# Editing a nanobody against baseplate assembly protein GpJ

The target is baseplate assembly protein GpJ from Pseudomonadota, or possibly one domain of it.

Target sequence: MVENALNSENVRPVADRLTVRSAEIIPYRVEATIFLYPGPEAEPVMAAAKASLQKYIASQTRLGRDIRRSAIFAALHVEGVQRVELASPLADVVLNKTQAASCTQWSVTNGGTDE

Starting nanobody, numbered sequentially like the target: QVQLVESGGGLVQAGGSLRLSCAASGRISNIDAMGWYRQAPGKQRELVAAISSGGTTTYGDFVKGRFTISRGNAKNTVYLQMNSLSVEDTAVYYCAAEIILPARYPGEPLKPELYWGQGTQVTVSS

Co-folded model of the target and the binder:
């Protein structure tokens, strides 16, 4: 299907290979360990961090939306988190306007408590 | 099997330079990114530098322009040029790569997985 808005603001009479492309999908993964301040309730903090990460992942599914390591750190640093170690993505996923990122898997592991 | 092999570590005086290299070998469909982490005794592992298949680079804040990551002519090789080294740079440096293996059967979903080298020691003397 030809998508006028997706391909350009202007009608092009020339047969550029209209890619309806479906955006090119660039896969990435998130692998992180979070360390919590001492306290009795790790489960709520872990759940909040995971929910915040999922919200970030969802917000970045639009075309041209980069995946930044710094933003993932920020998303995981909910109340109760002392620090975050981020193993993946290894580099920022920088996209052009025809690409979208897709998180193929994510994991957030409780690394224990730290001051 | 995939292997990441580092080389170029060693002893260097403060202010000096080293160049690390890492090569990935084995059955590989794609390498999404390669890079370097380091870990000093008693410290957590931290990102030094990474480069994506598209050429995007990322550096740890402590690098402050002293290190440069680059890809070799073969896309399975990465180099880290380390200049203006100081004692705080002493650590084991680990090559890391996000690698997609060839499908084992038609239709297998392909996912990048993170692989690590065995590490190479960098020691900066005062």
């Amino acid at each position: 299907m030809v998508e006028n808005a997706l391909n350009s603001e202007n009608v092009r009479p020339v047969a550029d290979r209209l890619t309806v492309r479906s955006a090119e999908i660039i896969p990435y993964r998130v692998e992180a360990t979070i360390f919590l301040y001492p306290g009795p309730e790790a489960e709520p903090v872990m759940a909040a961090a995971k929910a915040s990460l999922q919200k970030y992942i969802a917000s970045q599914t639009r075309l041209g939306r980069d995946i930044r390591r710094s933003a993932i750190f920020a998303a995981l640093h909910v109340e109760g988190v002392q620090r975050v170690e981020l193993a993946s993505p290894l580099a920022d996923v920088v996209l052009n306007k025809t690409q979208a990122a897709s998180c193929t898997q994510w994991s957030v592991t409780n690394g224990g408590t730290d001051e | 099997q995939v292997q990441l092999v580092e080389s170029g570590g060693g002893l260097v005086q403060a202010g000096g330079s080293l160049r690390l290299s890492c090569a990935a070998s084995g059955r590989i469909s794609n390498i999404d990114a390669m890079g370097w982490y380091r870990q000093a005794p008693g410290k957590q592992r931290e990102l030094v530098a990474a480069i994506s298949s598209g050429g995007t680079t990322t550096y740890g804040d402590f690098v402050k322009g002293r290190f440069t990551i680059s890809r070799g002519n073969a896309k399975n090789t990465v180099y880290l040029q380390m200049n203006s080294l100081s004692v705080e740079d002493t650590a084991v440096y680990y090559c890391a790569a996000e690698i997609i293996l060839p499908a084992r059967y038609p239709g297998e979903p392909l996912k990048p997985e993170l692989y690590w080298g065995q590490g190479t020691q960098v020691t900066v003397s005062s």

Every structure and outcome here is a prediction, and none rests on a binding measurement.

## CDR2 and CDR3

What does T58I, a swap of threonine for isoleucine in CDR2, do?

Result: The model rates the variant less likely to bind than the starting sequence. Neither can be placed reliably on the target, so contacts cannot explain the difference.

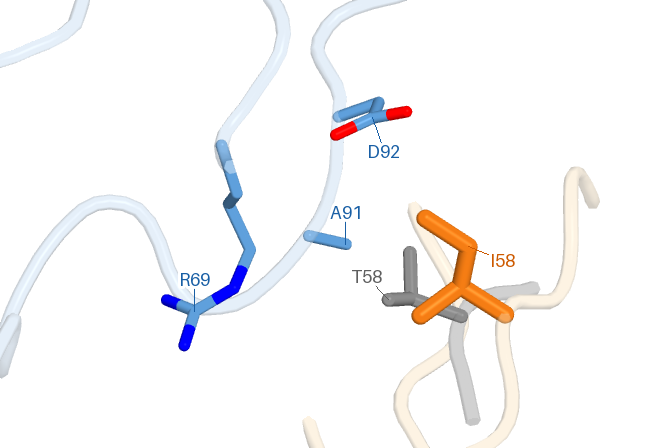
T58I with target Arg69, Ala91 and Asp92, showing the old side chain in gray, the new in orange and target residues in blue. The close-ups each come from a single predicted structure, whose polar contacts are dashed; the text goes by what most predictions agree on, which may be fewer bonds.

How does A50L, which enlarges a nonpolar CDR2 side chain, fare?

Result: Predicted binding becomes less likely. The pose is uncertain with either alanine or leucine, leaving the cause unknown, and the starting nanobody remains the parent sequence.

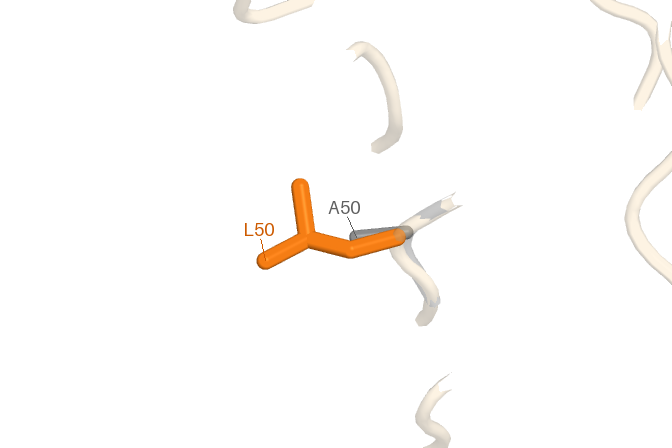
A50L, with the old binder laid onto the new pose and no target residue near enough to draw.

What happens when E98R turns a negative charge in CDR3 positive?

Result: This variant is also less likely to bind, by the model. With no dependable pose before or after, the drop cannot be traced to any particular charge pairing.

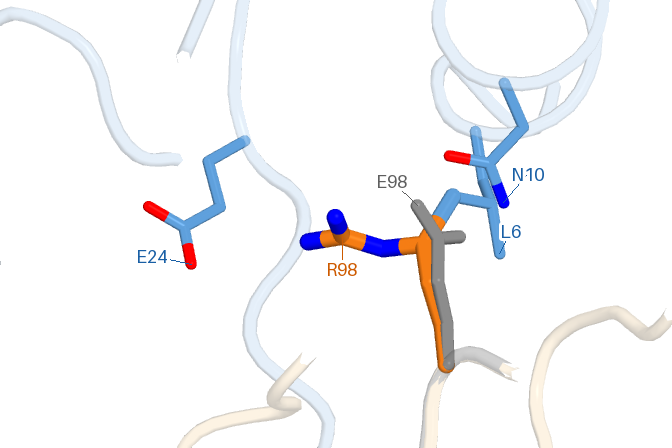
E98R with target Leu6, Asn10 and Glu24, the old binder laid onto the new pose.

What does G54S, giving a CDR2 glycine a small polar side chain, change?

Result: The model finds binding more likely, and G54S enters the parent sequence. The nanobody now has an interpretable pose, although its Ser54 makes no consistent contact with the target. Serine restricts the backbone more than glycine does, so it may help by steadying the loop.

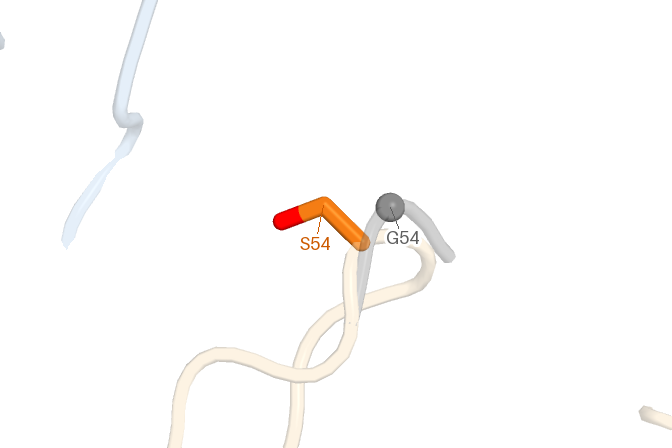
G54S, with no target residue near enough to draw.

What if Y105G removes an aromatic ring from CDR3?

Result: The nanobody is predicted to be less likely to bind. Its Tyr105 has no lasting target contact, yet with glycine the pose becomes uncertain. The tyrosine may support the loop's shape, or glycine may make it too flexible.

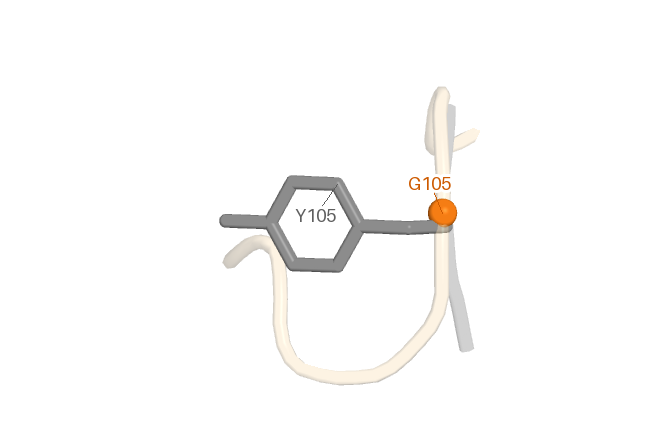
Y105G laid onto the parent sequence's pose, with no target residue near enough to draw.

## CDR1 and the far end of CDR3

How does D32V, replacing an acidic CDR1 residue with a nonpolar one, play out?

Result: Binding is far more likely in the model, and D32V joins G54S in the parent sequence. The binder's Asp32 only grazes target Pro27, and Val32 has no regular partner. Elsewhere, binder Thr56 gains packing against target Val94. The benefit therefore seems indirect, perhaps from removing a charge at the interface's edge or shifting how the nanobody sits.

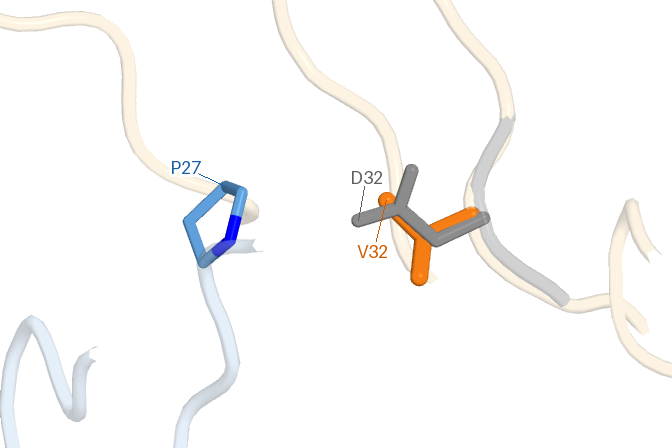
D32V with target Pro27.

What follows from P112E, which trades a CDR3 proline for glutamate?

Result: By the model, the variant is much less likely to bind. The binder's Pro112 nestles against target Pro27, Tyr28 and Thr104. Glutamate keeps only Tyr28 among these, adding contact with target Arg29 and a backbone hydrogen bond to target Gln105. Proline's compact, rigid ring probably suits this patch better than a flexible, charged chain.

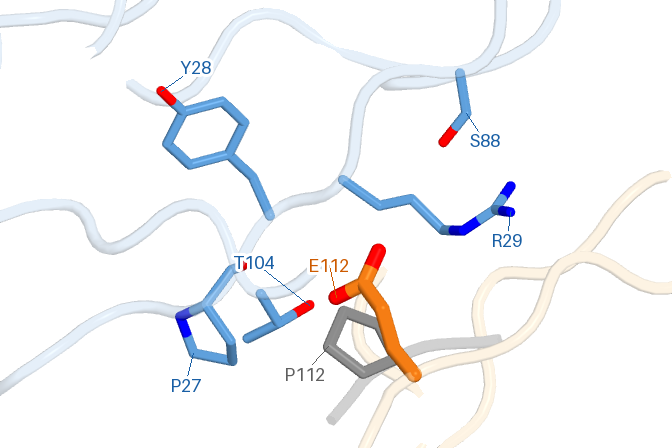
P112E with target Pro27, Tyr28, Arg29, Ser88 and Thr104.

What does G35R, placing a long, charged side chain in CDR1, do?

Result: The predicted chance of binding falls sharply. The binder's Gly35 just brushes target Leu90, and with arginine no reliable pose emerges. A plausible reading is that bulk and charge are hard to accommodate beside that hydrophobic leucine.

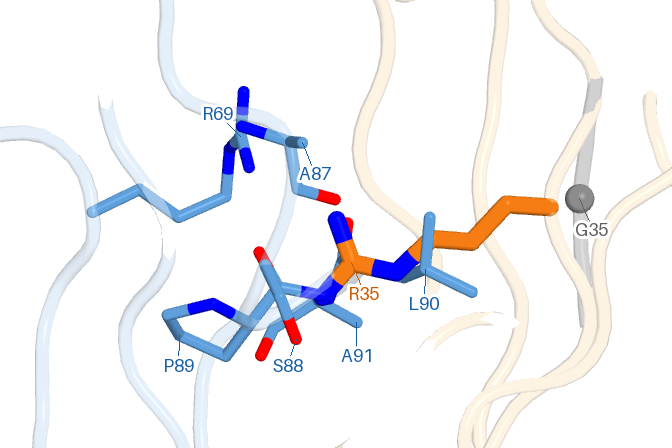
G35R laid onto the parent sequence's pose, with target Arg69, Ala87, Ser88, Pro89, Leu90 and Ala91.

How does L114I, which moves the branch point of a CDR3 side chain, compare?

Result: The model judges it far less likely to bind. The binder's Leu114 rests against target Ala87 and Leu90, whereas isoleucine meets Ala87 and Ser88. Binder Tyr37 also loses its packing on target Ala87 and its hydrogen bond to that residue's backbone. The two isomers are similarly hydrophobic, so shape appears to be what matters.

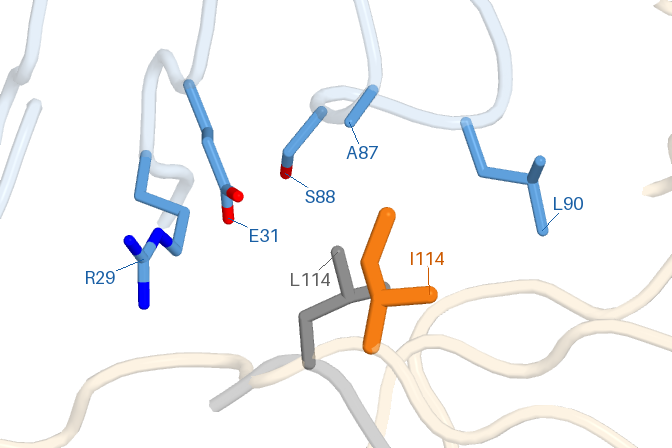
L114I with target Arg29, Glu31, Ala87, Ser88 and Leu90.

## Along the target from Ala87 to Val94

What happens when T58N puts an amide in CDR2?

Result: This design is far more likely to bind, by the model, and T58N is carried forward with G54S and D32V. The binder's Thr58 contacts target Ala91. Asn58 keeps that contact, reaches target Arg69 and Asp92, and hydrogen bonds to both the backbone and side chain of Asp92. An amide can donate and accept hydrogen bonds, which likely suits this polar spot. The isoleucine tried in the first round offers no such side-chain bonds.

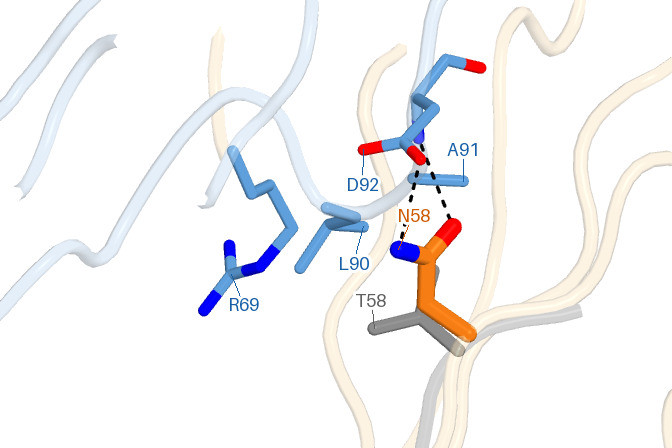
T58N with target Arg69, Leu90, Ala91 and Asp92.

What about E98F, exchanging a CDR3 carboxylate for an aromatic ring?

Result: Modelled binding becomes much less likely. The binder's Glu98 lies against target Pro89 and Leu90 and hydrogen bonds to target Ser88 and the Leu90 backbone. With phenylalanine, the pose is unresolved. Its ring cannot replace those hydrogen bonds, which may explain the loss. Arginine also fared worse here earlier, suggesting that polarity alone is not enough.

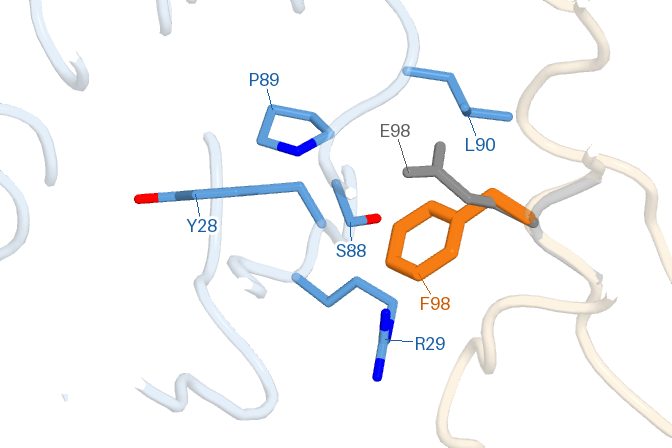
E98F laid onto the parent sequence's pose, with target Tyr28, Arg29, Ser88, Pro89 and Leu90.

What does L114E, bringing a negative charge into CDR3, change?

Result: The variant is far less likely to bind, according to the model. Binder Leu114 covers target Ala87 and Leu90, while the glutamate version cannot be placed with confidence. Burying a carboxylate against these nonpolar residues would probably be costly.

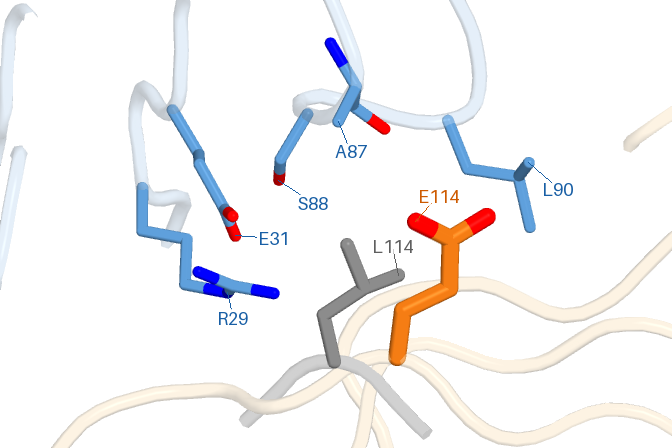
L114E with target Arg29, Glu31, Ala87, Ser88 and Leu90.

How does L114F, an aromatic ring at the same position, fare?

Result: The model makes it less likely to bind. Phenylalanine keeps leucine's contact with target Leu90 but trades Ala87 for Ser88, and binder Lys111 loses contact with target Thr104. Staying against Leu90 may be why the setback is milder than with isoleucine or glutamate.

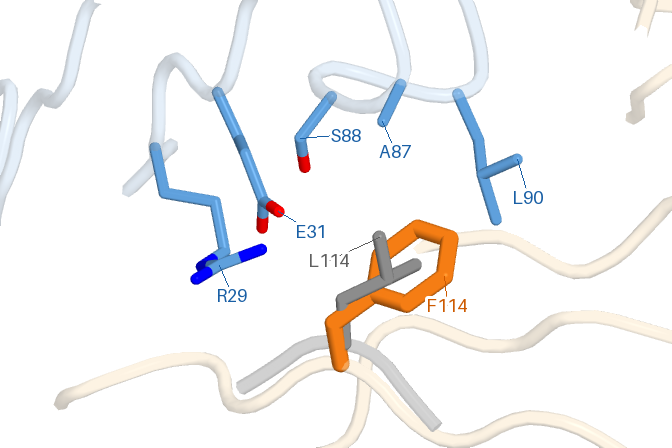
L114F with target Arg29, Glu31, Ala87, Ser88 and Leu90.

What if A33V swaps a CDR1 methyl group for a branched side chain?

Result: Binding is predicted to be much less likely. Both alanine and valine sit against target Leu90, but the contact between binder Lys111 and target Thr104 disappears. The local contacts do not explain so large a drop, though extra bulk might tilt the nanobody.

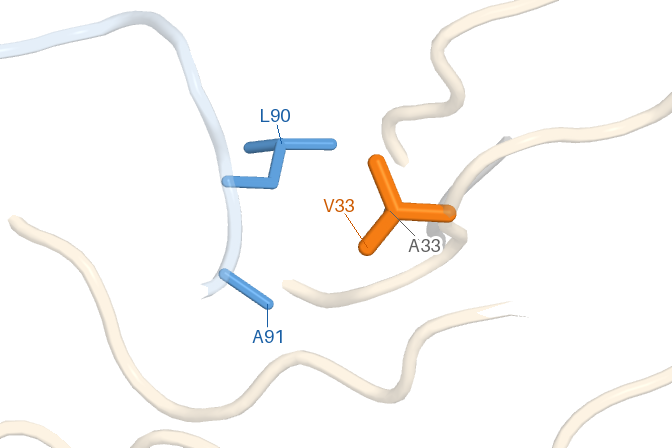
A33V with target Leu90 and Ala91.

What comes of A97W, which introduces tryptophan at the base of CDR3?

Result: The modelled likelihood of binding drops steeply. Either residue only skims target Leu90, but contacts elsewhere shift. Binder Ile100 gains packing on target Pro27, and binder Lys111 a hydrogen bond to target Gln105. Meanwhile, binder Tyr37, Pro112 and Leu114 lose their packing on target Ala87, Thr104 and Leu90, respectively. The large ring seems to disturb more useful contacts than it creates.

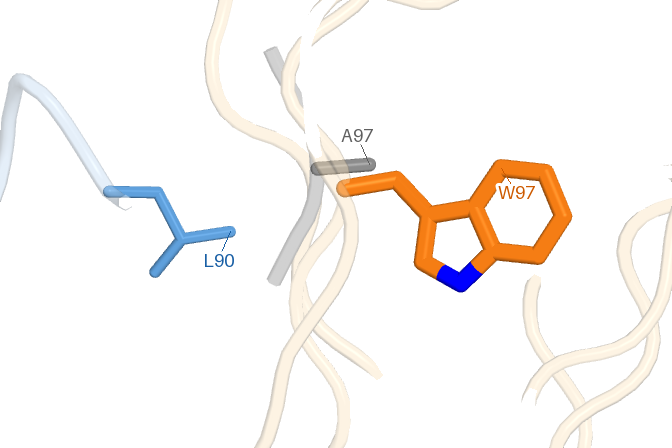
A97W with target Leu90.

What does T56S, trimming a methyl group from CDR2, do?

Result: The model finds it about as likely to bind, and the parent sequence keeps threonine. Binder Thr56 sits against target Asp92 and Val94, while serine only lightly touches those residues and Ala91. Close packing here apparently contributes little.

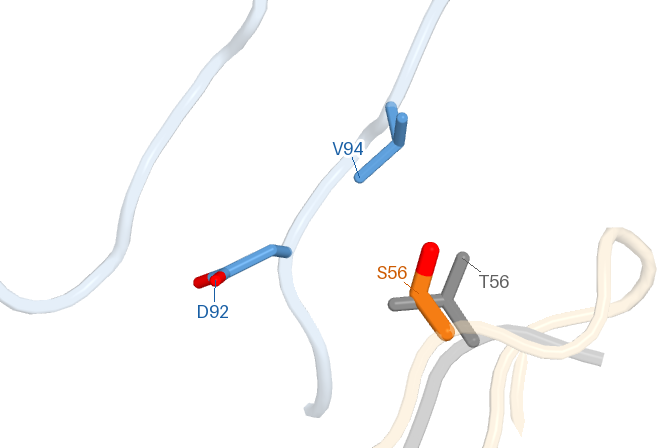
T56S with target Asp92 and Val94.

## The whole interface

The best design carries D32V, G54S and T58N, and the model rates it far more likely to bind than the starting nanobody.

Final sequence: QVQLVESGGGLVQAGGSLRLSCAASGRISNIVAMGWYRQAPGKQRELVAAISSSGTTNYGDFVKGRFTISRGNAKNTVYLQMNSLSVEDTAVYYCAAEIILPARYPGEPLKPELYWGQGTQVTVSS

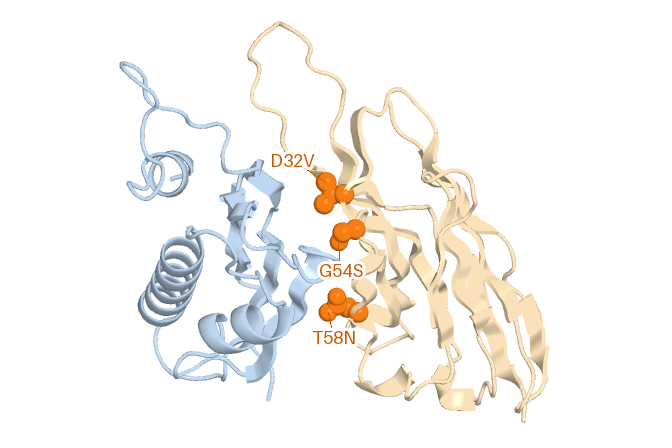
The final complex, with the target pale blue, the binder pale orange and side chains that differ from the start as orange spheres.

The predictions favor a close nonpolar fit around target Leu90, supplied by binder Ala33, Tyr37, Ala50, Ala96 and Leu114. Around it they favor well-placed hydrogen bonds: the binder's Asn58 amide to target Asp92, its Glu98 carboxylate to target Ser88 and the Leu90 backbone, and its Tyr37 to the target backbone at Leu86 and Ala87.

They also favor a rigid proline at binder position 112, against target Pro27, Tyr28 and Thr104. Framework Gln44 meets target Arg83 and Glu85, and framework Leu47 meets target Arg69, though no round tests either. Binder Val32, Ser54 and Tyr105 appear to help indirectly, while position 56 accepts threonine or serine.

By these predictions, the things to avoid in the binder are extra bulk at positions 33, 35, 50 and 97, glutamate at 112 or 114, and replacing Glu98 or Leu114, even when the substitute is as similar as isoleucine is to leucine.